Designing a minibinder for a Flavobacteriaceae DUF4625 protein

The starting design is an 85-residue minibinder that lays its first strand alongside a strand of the target, a DUF4625 domain-containing protein from Flavobacteriaceae. Every structure and outcome here comes from computer modelling rather than measurement.

Target sequence: MKKLMYLSVVSVIMALTACNKDEVNESMDFQQDEKTGQVEIIDSKENKNLVIGIAPGLYGPKKVKALKNVTYAYHGHPTALNNIPPNKRRYKIYFQVKNPAKPDVEWDPVDSFEVDSNITSLKFPKFGTNNKAKWRIIYSMYHKNNSFFTYSFKKKVTVINN

Starting binder sequence: MTIEAIEQMFEDLNFDALARLLGVDDDEDDDDDLFLGKRVKGPDGEPRLLVHLERRTADKTRTYRALFDADAKPVRPIETTERDN

In silico complex, binder last:
């Protein structure tokens, strides 16, 4: 059975910003339920201790508890990185989830973050009403200013909600 | 289809479409995938796109590599290799 993909309209990003019209004392009330699906990035930093012999991969747990601090490490192949100096490397980490409320979307994109380097600590939210949620992490490295180049690891993660 | 459309699949994180482009089935829950997309030049300077999938299962790693011309046609058969983990 083939599912149709919908492009969801992102509703309110506050990108609009209204948030604050800082200069005026306005705030937008968000219900707490709207924040239950957000990933929290705790920090991201480069591993300064090179470990020789580690195979390329996205290292980190495939089964985690929601709200628990976990770490994922992107370890790229040196030969694939040869033409990208470290100061031109940029990283982005993306989070997707199987969302029963959107059955026509195979993987529902829920968050993404530019991150400082190849190691990122984070917490998954509780998501949905089931005991578990299936998530997918994509951790990508790209060249800041260059022609198309993308080097991405994809890993499925089961997040336990209770 | 053009190589820009394939690049858009990467931008959209449409990895299922990319795997299908390489003739590869959907991944299993325990599989870890590496996708590499890189624009390169052909012998006469023409644009080409390298697409590389490395799928790691519990026991084996399979690599699928294609080099597409500007019209998204492979310039040679898709390369497939396999190694033990």
């Amino acid at each position: 059975m083939k599912k149709l993909m919908y492009l969801s309209v992102v509703s309110v990003i506050m990108a609009l910003t209204a948030c604050n019209k800082d200069e005026v004392n306005e705030s937008m009330d968000f219900q707490q339920d709207e924040k239950t699906g957000q990933v929290e990035i705790i920090d991201s930093k480069e591993n300064k201790n090179l470990v020789i012999g580690i195979a390329p991969g996205l290292y980190g747990p495939k089964k985690v508890k929601a709200l628990k601090n976990v770490t994922y490490a992107y370890h790229g192949h040196p030969t694939a990185l040869n033409n990208i100096p470290p100061n031109k490397r940029r990283y982005k980490i993306y989070f997707q989830v199987k969302n029963p409320a959107k059955p026509d979307v195979e993987w529902d994109p829920v968050d993404s973050f530019e991150v400082d380097s190849n190691i990122t600590s984070l917490k998954f939210p509780k998501f949905g009403t089931n005991n578990k949620a299936k998530w997918r992490i994509i951790y990508s490295m790209y060249h800041k200013n260059n022609s198309f180049f993308t080097y991405s690891f994809k890993k499925k993660v089961t997040v336990i909600n209770n | 289809m053009t190589i820009e459309a394939i690049e858009q699949m990467f931008e959209d994180l449409n990895f299922d479409a990319l795997a299908r482009l390489l003739g590869v089935d959907d991944d299993e829950d325990d599989d870890d995938d590496l996708f590499l997309g890189k624009r390169v030049k052909g012998p006469d300077g023409e644009p080409r796109l390298l697409v590389h999938l490395e799928r790691r299962t519990a026991d084996k790693t399979r690599t699928y590599r294609a080099l597409f011309d500007a019209d998204a046609k492979p310039v040679r058969p898709i390369e497939t290799t396999e190694r033990d983990n």

Binder Asp33, Phe35, Gly37 and Arg39 form backbone hydrogen bonds with target Lys154, Ser152, Thr150 and Phe148, respectively. The binder's first two helices cover neighbouring hydrophobic side chains, and its acidic loop faces target lysines. Below, residues belong to the binder unless marked as the target's. Each variant is built on and compared with the running best, initially this design.

Variant 1. What happens with lysine in place of Glu7, in the first helix, and glutamate in place of Asp33, in the first strand? Prediction: The variant ranks far worse. Glu7 originally rests against target Phe148, while Asp33 holds target Lys154 through both a backbone bond and a salt bridge. The variant has no reliable placement, so the contacts cannot separate the charge reversal from the longer acid.

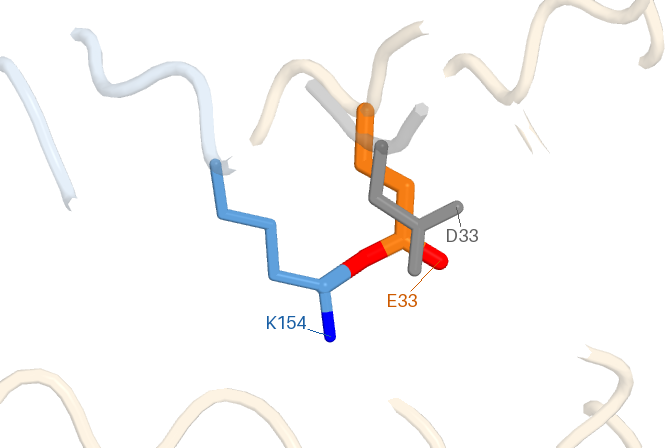
Glutamate in place of Asp33 near target Lys154, with the old side chain gray, the new one orange and target residues blue, as in all close-ups. Here and below, any dashes link polar atoms that lie close in one sampled model; the text follows the consensus of the predictions, so the two can differ.

Variant 2. How about isoleucine in place of Glu7 and leucine in place of Phe15, in the second helix? Prediction: The modelled interface deteriorates sharply. Ile7 still meets target Phe148. Leu15 keeps the ring's contacts with target Ile138 and Lys154 but loses target Ser152, and Asp30 and Asp32 release target Lys62. Leucine may fill this patch less well than a broad ring.

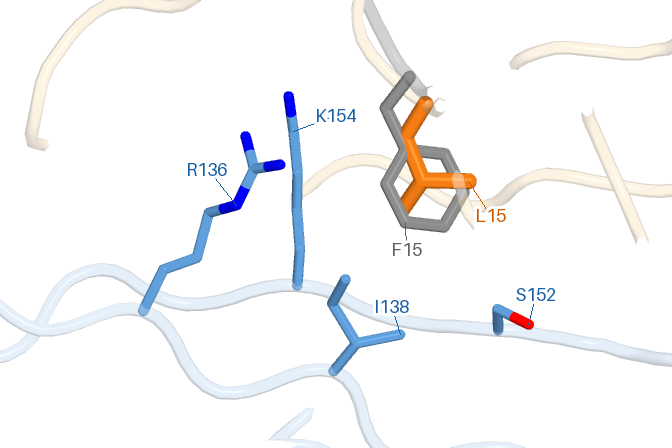
Leucine in place of Phe15, with target Arg136, Ile138, Ser152 and Lys154.

Variant 3. What follows from methionine in place of Glu7 and asparagine in place of Asp27, in the acidic loop? Prediction: This pair underperforms in silico. Met7 preserves the contact with target Phe148, but neutral Asn27 gives up the salt bridges to target Lys154 and Lys156, and Asp29 loses target Lys134. Removing two negative charges may reduce attraction to this basic surface.

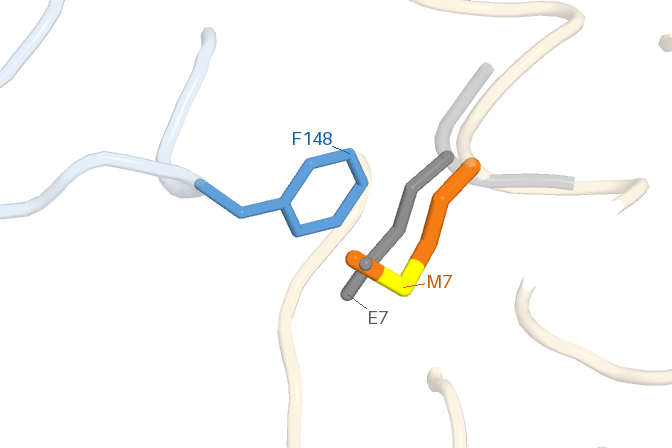
Methionine in place of Glu7, beside target Phe148.

Variant 4. Suppose we put glutamate in place of both Phe15 and Asp32, at the start of the first strand? Prediction: The design ranks worse. It adopts a different pose, where Glu15 hydrogen-bonds to target Ser152 but loses the ring's packing. Glu32 lies against target His77 and Phe153 instead of pairing with target Lys62 and Lys155. A carboxylate is probably a poor cover for the greasy target Ile138.

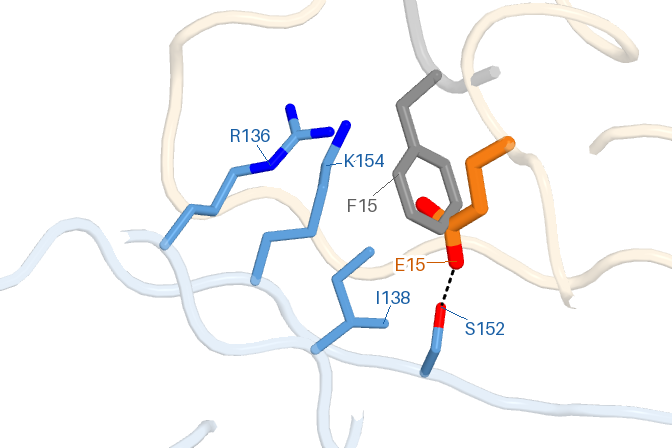
Glutamate in place of Phe15, shown with target Arg136, Ile138, Ser152 and Lys154.

Variant 5. What about leucine in place of Glu7 and tryptophan in place of Leu36, midway along the first strand? Prediction: The modelled interface deteriorates. Leu7 stays on target Phe148, although Phe10 leaves it. Leu36 originally packs against target Phe149 and Tyr151; the bulkier Trp36 keeps the tyrosine but exchanges the phenylalanine for target Thr79. The indole may be too large for that space.

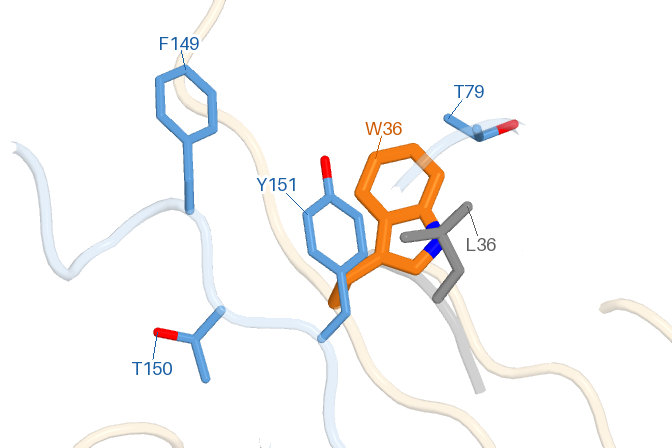
Tryptophan in place of Leu36, among target Thr79, Phe149, Thr150 and Tyr151.

Variant 6. Where do we land with histidine in place of Leu13, between the first two helices, and alanine in place of Gly37, in the first strand? Prediction: The result ranks worse. In a different pose, the more polar His13 retains target Tyr94 but trades target Ile138 for Tyr142. Ala37 touches target Phe148 and lacks glycine's backbone bond to target Thr150. Even a methyl group may crowd the strand pairing.

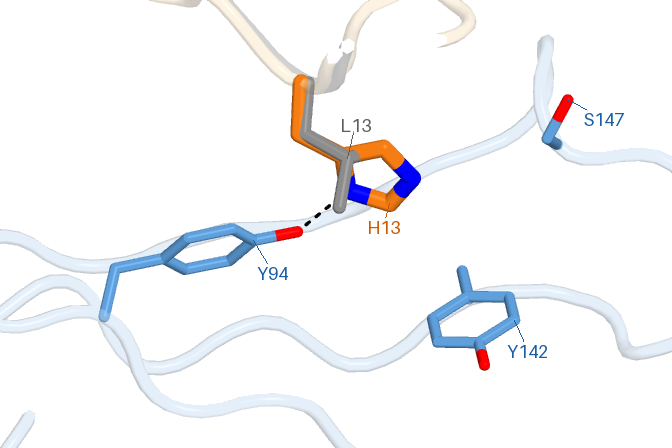
Histidine in place of Leu13, with target Tyr94, Tyr142 and Ser147.

Variant 7. What comes of glutamine in place of Asp32 and methionine in place of Phe35, both in the first strand? Prediction: The variant underperforms in silico. The pose shifts, and uncharged Gln32 meets target Phe153 instead of the lysines. The backbone bond at position 35 moves from target Ser152 to Thr150, suggesting that the strand has slipped out of its original register.

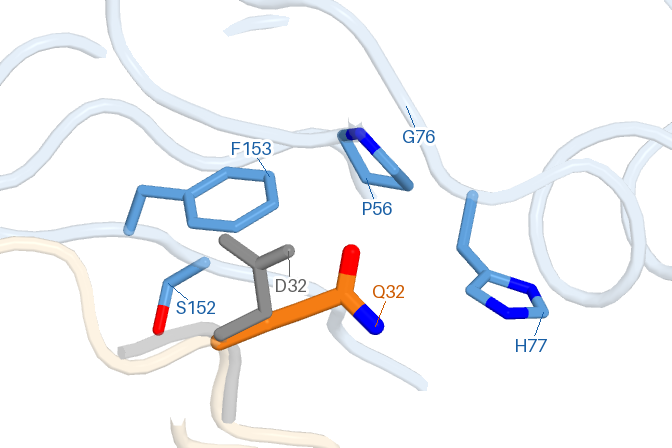
Glutamine in place of Asp32, near target Pro56, His77, Ser152 and Phe153.

Variant 8. How does the binder fare with tyrosine in place of Phe10, in the first helix, and lysine in place of Arg39, in the first strand? Prediction: It ranks far worse. Tyr10 keeps target Phe148 but loses target Thr150. Lys39 packs against target Phe148 without arginine's backbone bond, and Gly37 loses its bond too. These chemically modest edits seem to loosen one end of the strand pairing.

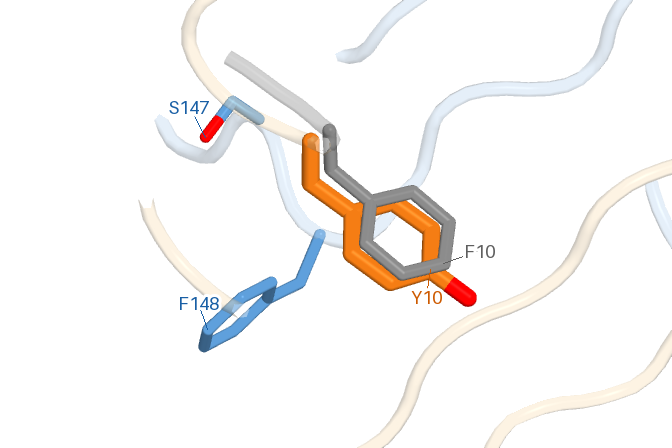
Tyrosine in place of Phe10, beside target Ser147 and Phe148.

Variant 9. What if we try aspartate in place of Glu7 and serine in place of Asp32? Prediction: The modelled interface deteriorates greatly. As the pose shifts, the shorter Asp7 loses steady contact with target Phe148. Ser32 only grazes the target and cannot form aspartate's salt bridges. Asp31 picks up target Lys62, apparently without making up for the lost reach and charge.

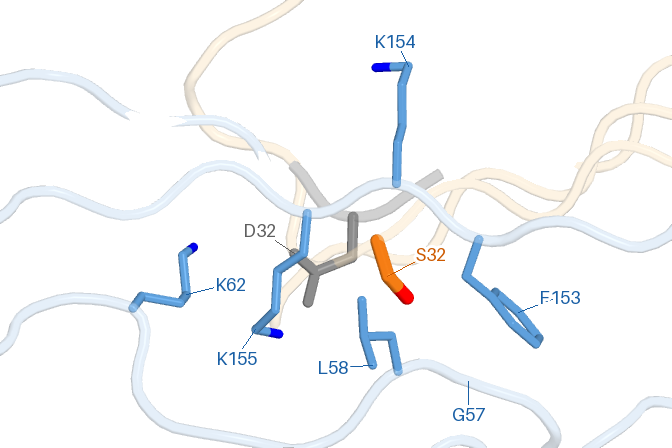
Serine in place of Asp32, with target Gly57, Leu58, Lys62 and Phe153 to Lys155.

Variant 10. What is the effect of glutamate in place of Asp26, in the acidic loop, and tyrosine in place of Leu53, in the second strand? Prediction: This variant ranks better and becomes the running best, carrying both edits forward. Neither position steadily touches the target before or after, so direct contacts do not explain the gain. The pose shifts, Asp31 pairs with target Lys62, and Arg39 adds packing against target Phe148. Asp27 loses its salt bridges to target Lys154 and Lys156, and Asp29 its bridge to target Lys134, so those pairings appear dispensable.

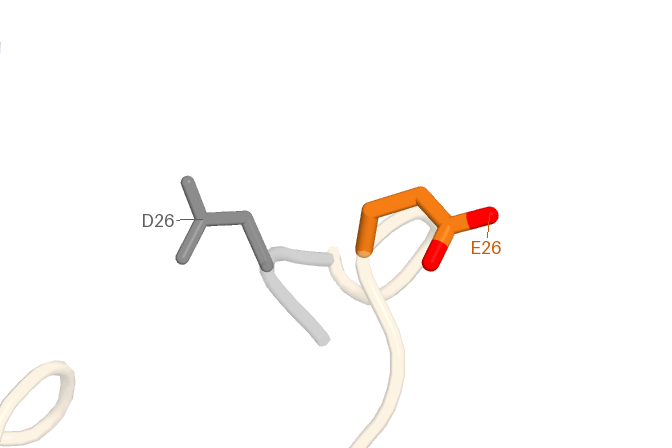
Glutamate in place of Asp26, with no target residue close enough to draw.

Variant 11. What do valine in place of Phe35 and lysine in place of Arg39 do to the first strand? Prediction: The pair underperforms by a wide margin in silico. With the pose shifted, Val35 and Lys39 merely brush the target, losing the backbone bonds to target Ser152 and Phe148. Gly37 loses its bond as well. Side chains may help position the backbone for pairing, though neither edit can be singled out.

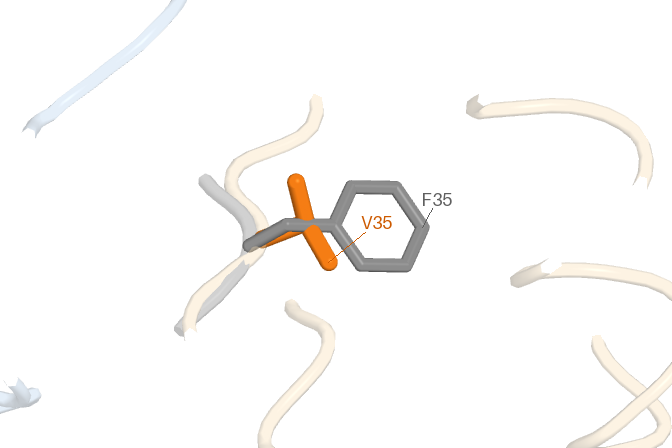
Valine in place of Phe35, with no target residue near enough to appear.

Variant 12. And glutamine in place of Asp29, in the acidic loop, with tryptophan in place of Asp32? Prediction: The design ranks far worse. In the running best, Asp29 only skims target Lys156, whereas Asp32 forms a salt bridge with target Lys155. The variant finds no convincing pose. Losing that bridge is a plausible cause, but there are no new contacts to confirm it.

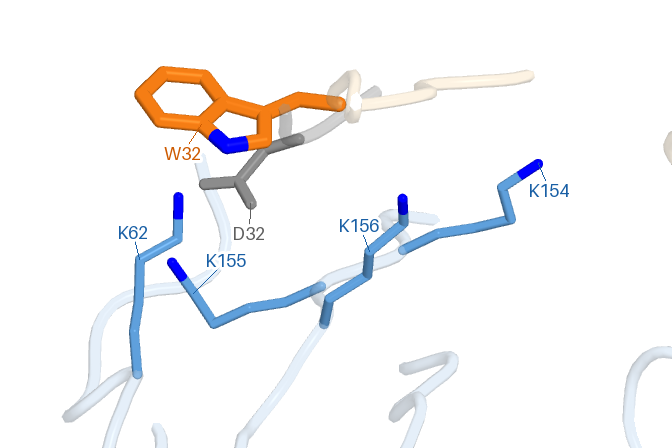
Tryptophan in place of Asp32, near target Lys62, Lys154, Lys155 and Lys156.

Variant 13. What happens with leucine in place of Glu11, in the first helix, and valine in place of Leu34, in the first strand? Prediction: The modelled interface improves, and both edits enter the running best. Leu11 packs against target Phe148, which glutamate hardly reached. Val34 keeps leucine's contacts with target Tyr151 and Phe153. Lys38 gains a hydrogen bond to target Asn83, and Arg56 gains one to the backbone of target Pro56. Better hydrophobic cover and valine's preference for strands could both contribute.

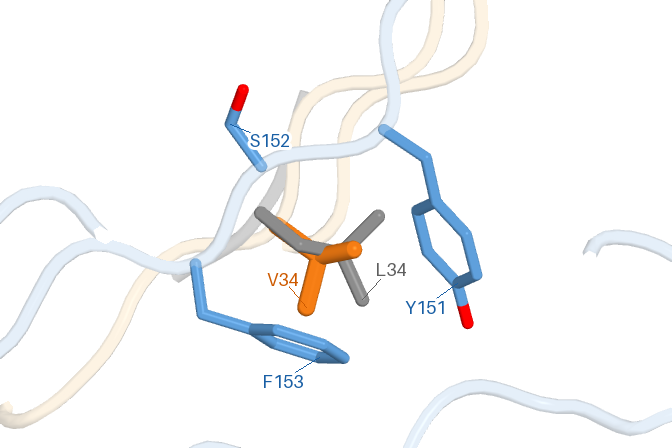
Valine in place of Leu34, beside target Tyr151, Ser152 and Phe153.

Variant 14. How about alanine in place of Phe10 and glutamate in place of Asp31, in the acidic loop? Prediction: The variant outperforms the running best in silico and replaces it, with both edits kept. Ala10 retains target Phe148 but not Thr150, and Glu31 gives up the salt bridge to target Lys62, only brushing target Lys154 and Lys156. The pose shifts, bringing Leu13 against target Lys92 and Ser140, and Phe15 against target Ser152. A smaller residue at position 10 may let its neighbours settle closer.

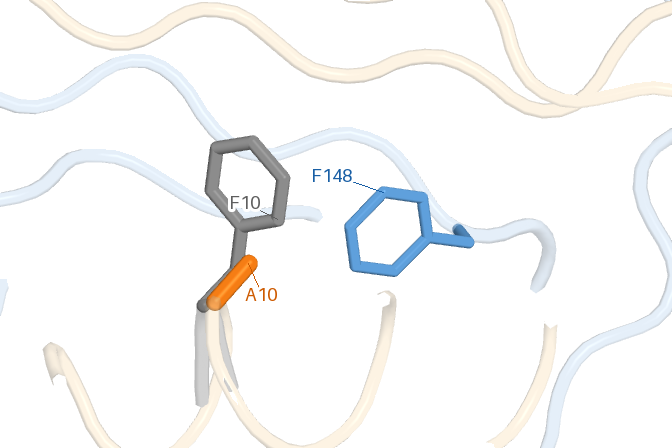
Alanine in place of Phe10, beside target Phe148.

Variant 15. What follows from arginine in place of Asp33 and isoleucine in place of Leu36? Prediction: The result ranks far worse. No dependable pose emerges to compare with Asp33's hold on target Lys154 or Leu36's packing against target Phe149 and Tyr151. Arginine could repel the lysine, but variant 1 also lacks a reliable pose with an acid here, so charge may be only part of the story.

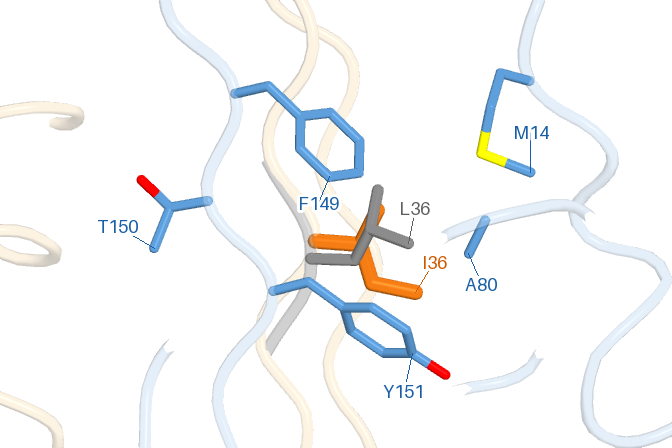
Isoleucine in place of Leu36, with target Met14, Ala80 and Phe149 to Tyr151.

Variant 16. Suppose we use glutamine in place of Asp32 and leucine in place of Gly37? Prediction: The modelled interface deteriorates severely. The pose shifts, and Gln32 swaps the salt bridge to target Lys155 for contacts with target Gly57 and Leu58. Leu37 loses the backbone bond to target Thr150, as alanine does in variant 6, again suggesting little room for a side chain. Ala10 and Leu11 also leave target Phe148.

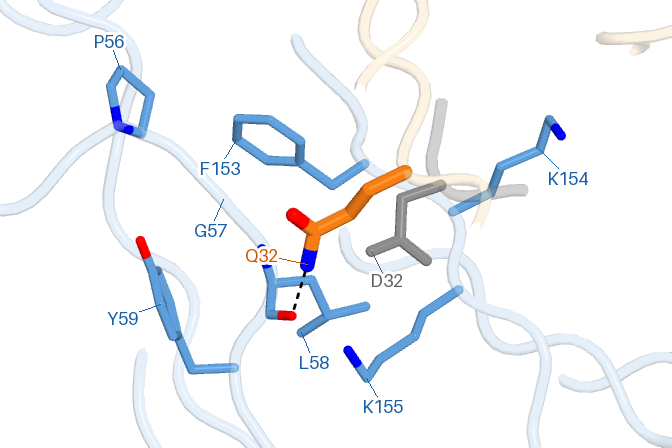
Glutamine in place of Asp32, with target Pro56 to Tyr59 and Phe153 to Lys155.

Variant 17. What about leucine in place of both Val34 and His52, the latter in the second strand? Prediction: This combination underperforms heavily in silico. In a shifted pose, Leu34 keeps target Phe153 but exchanges target Tyr151 for His77, while Ala10 and Leu11 lose target Phe148. Position 52 has no steady target contact either way. Since earlier designs accommodate Leu34, the edit at 52 may matter indirectly, through the binder's own fold.

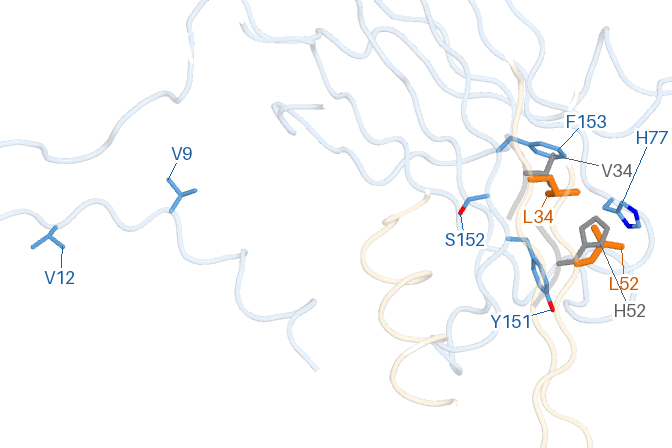
Leucine in place of Val34 and His52, with target residues including His77, Tyr151 and Phe153.

Variant 18. What comes of arginine in place of Glu7 and threonine in place of Lys41, in the first strand? Prediction: The variant ranks far worse. Beforehand, Glu7 rests on target Phe148 and Lys41 has no lasting target contact; afterwards, the binder cannot be placed reliably. This echoes lysine in variant 1 and hints that positive charge is unwelcome at position 7, although neither variant isolates it.

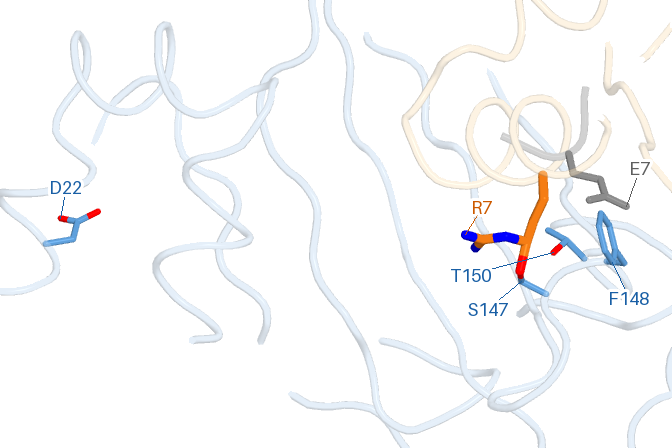
Arginine in place of Glu7, near target Asp22, Ser147, Phe148 and Thr150.

The overall best is variant 14, which ranks far better than the start and has a confidently predicted interface. It carries Ala10, Leu11, Glu26, Glu31, Val34 and Tyr53. In this model, Glu26 also reaches target Val105, and Asp16 pairs with target Arg136.

Final binder sequence: MTIEAIEQMALDLNFDALARLLGVDEDEDDEDDVFLGKRVKGPDGEPRLLVHYERRTADKTRTYRALFDADAKPVRPIETTERDN

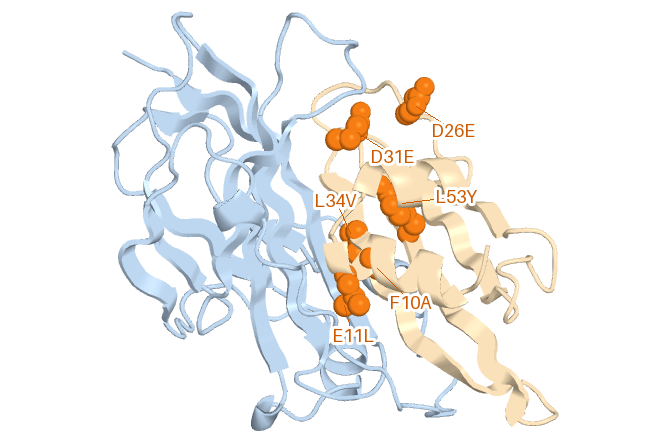
The final complex, with the target pale blue, the binder pale orange and side chains that differ from the start as orange spheres.

What does this target want from a binder? Because edits come in pairs, preferences at single positions remain inferences. The predictions favor an intact strand pairing along target residues 148 to 154, through Asp33, Phe35, Gly37 and Arg39, with glycine leaving room at 37. Between these, moderately sized hydrophobic side chains, Val34 and Leu36, suit target Phe149, Tyr151 and Phe153. Short acids at 32 and 33 meet target Lys155 and Lys154, while individual salt bridges from the preceding loop appear less important.

On the helical side, the predictions favor Glu7, a small Ala10 and a hydrophobic Leu11 around target Phe148, with Leu13 and aromatic Phe15 covering target Ile138. They argue against replacing Glu7, Asp32 or Asp33, even with another acid, against lysine at 39, against polar residues at 13 or 15, and against added bulk at 36 or 37.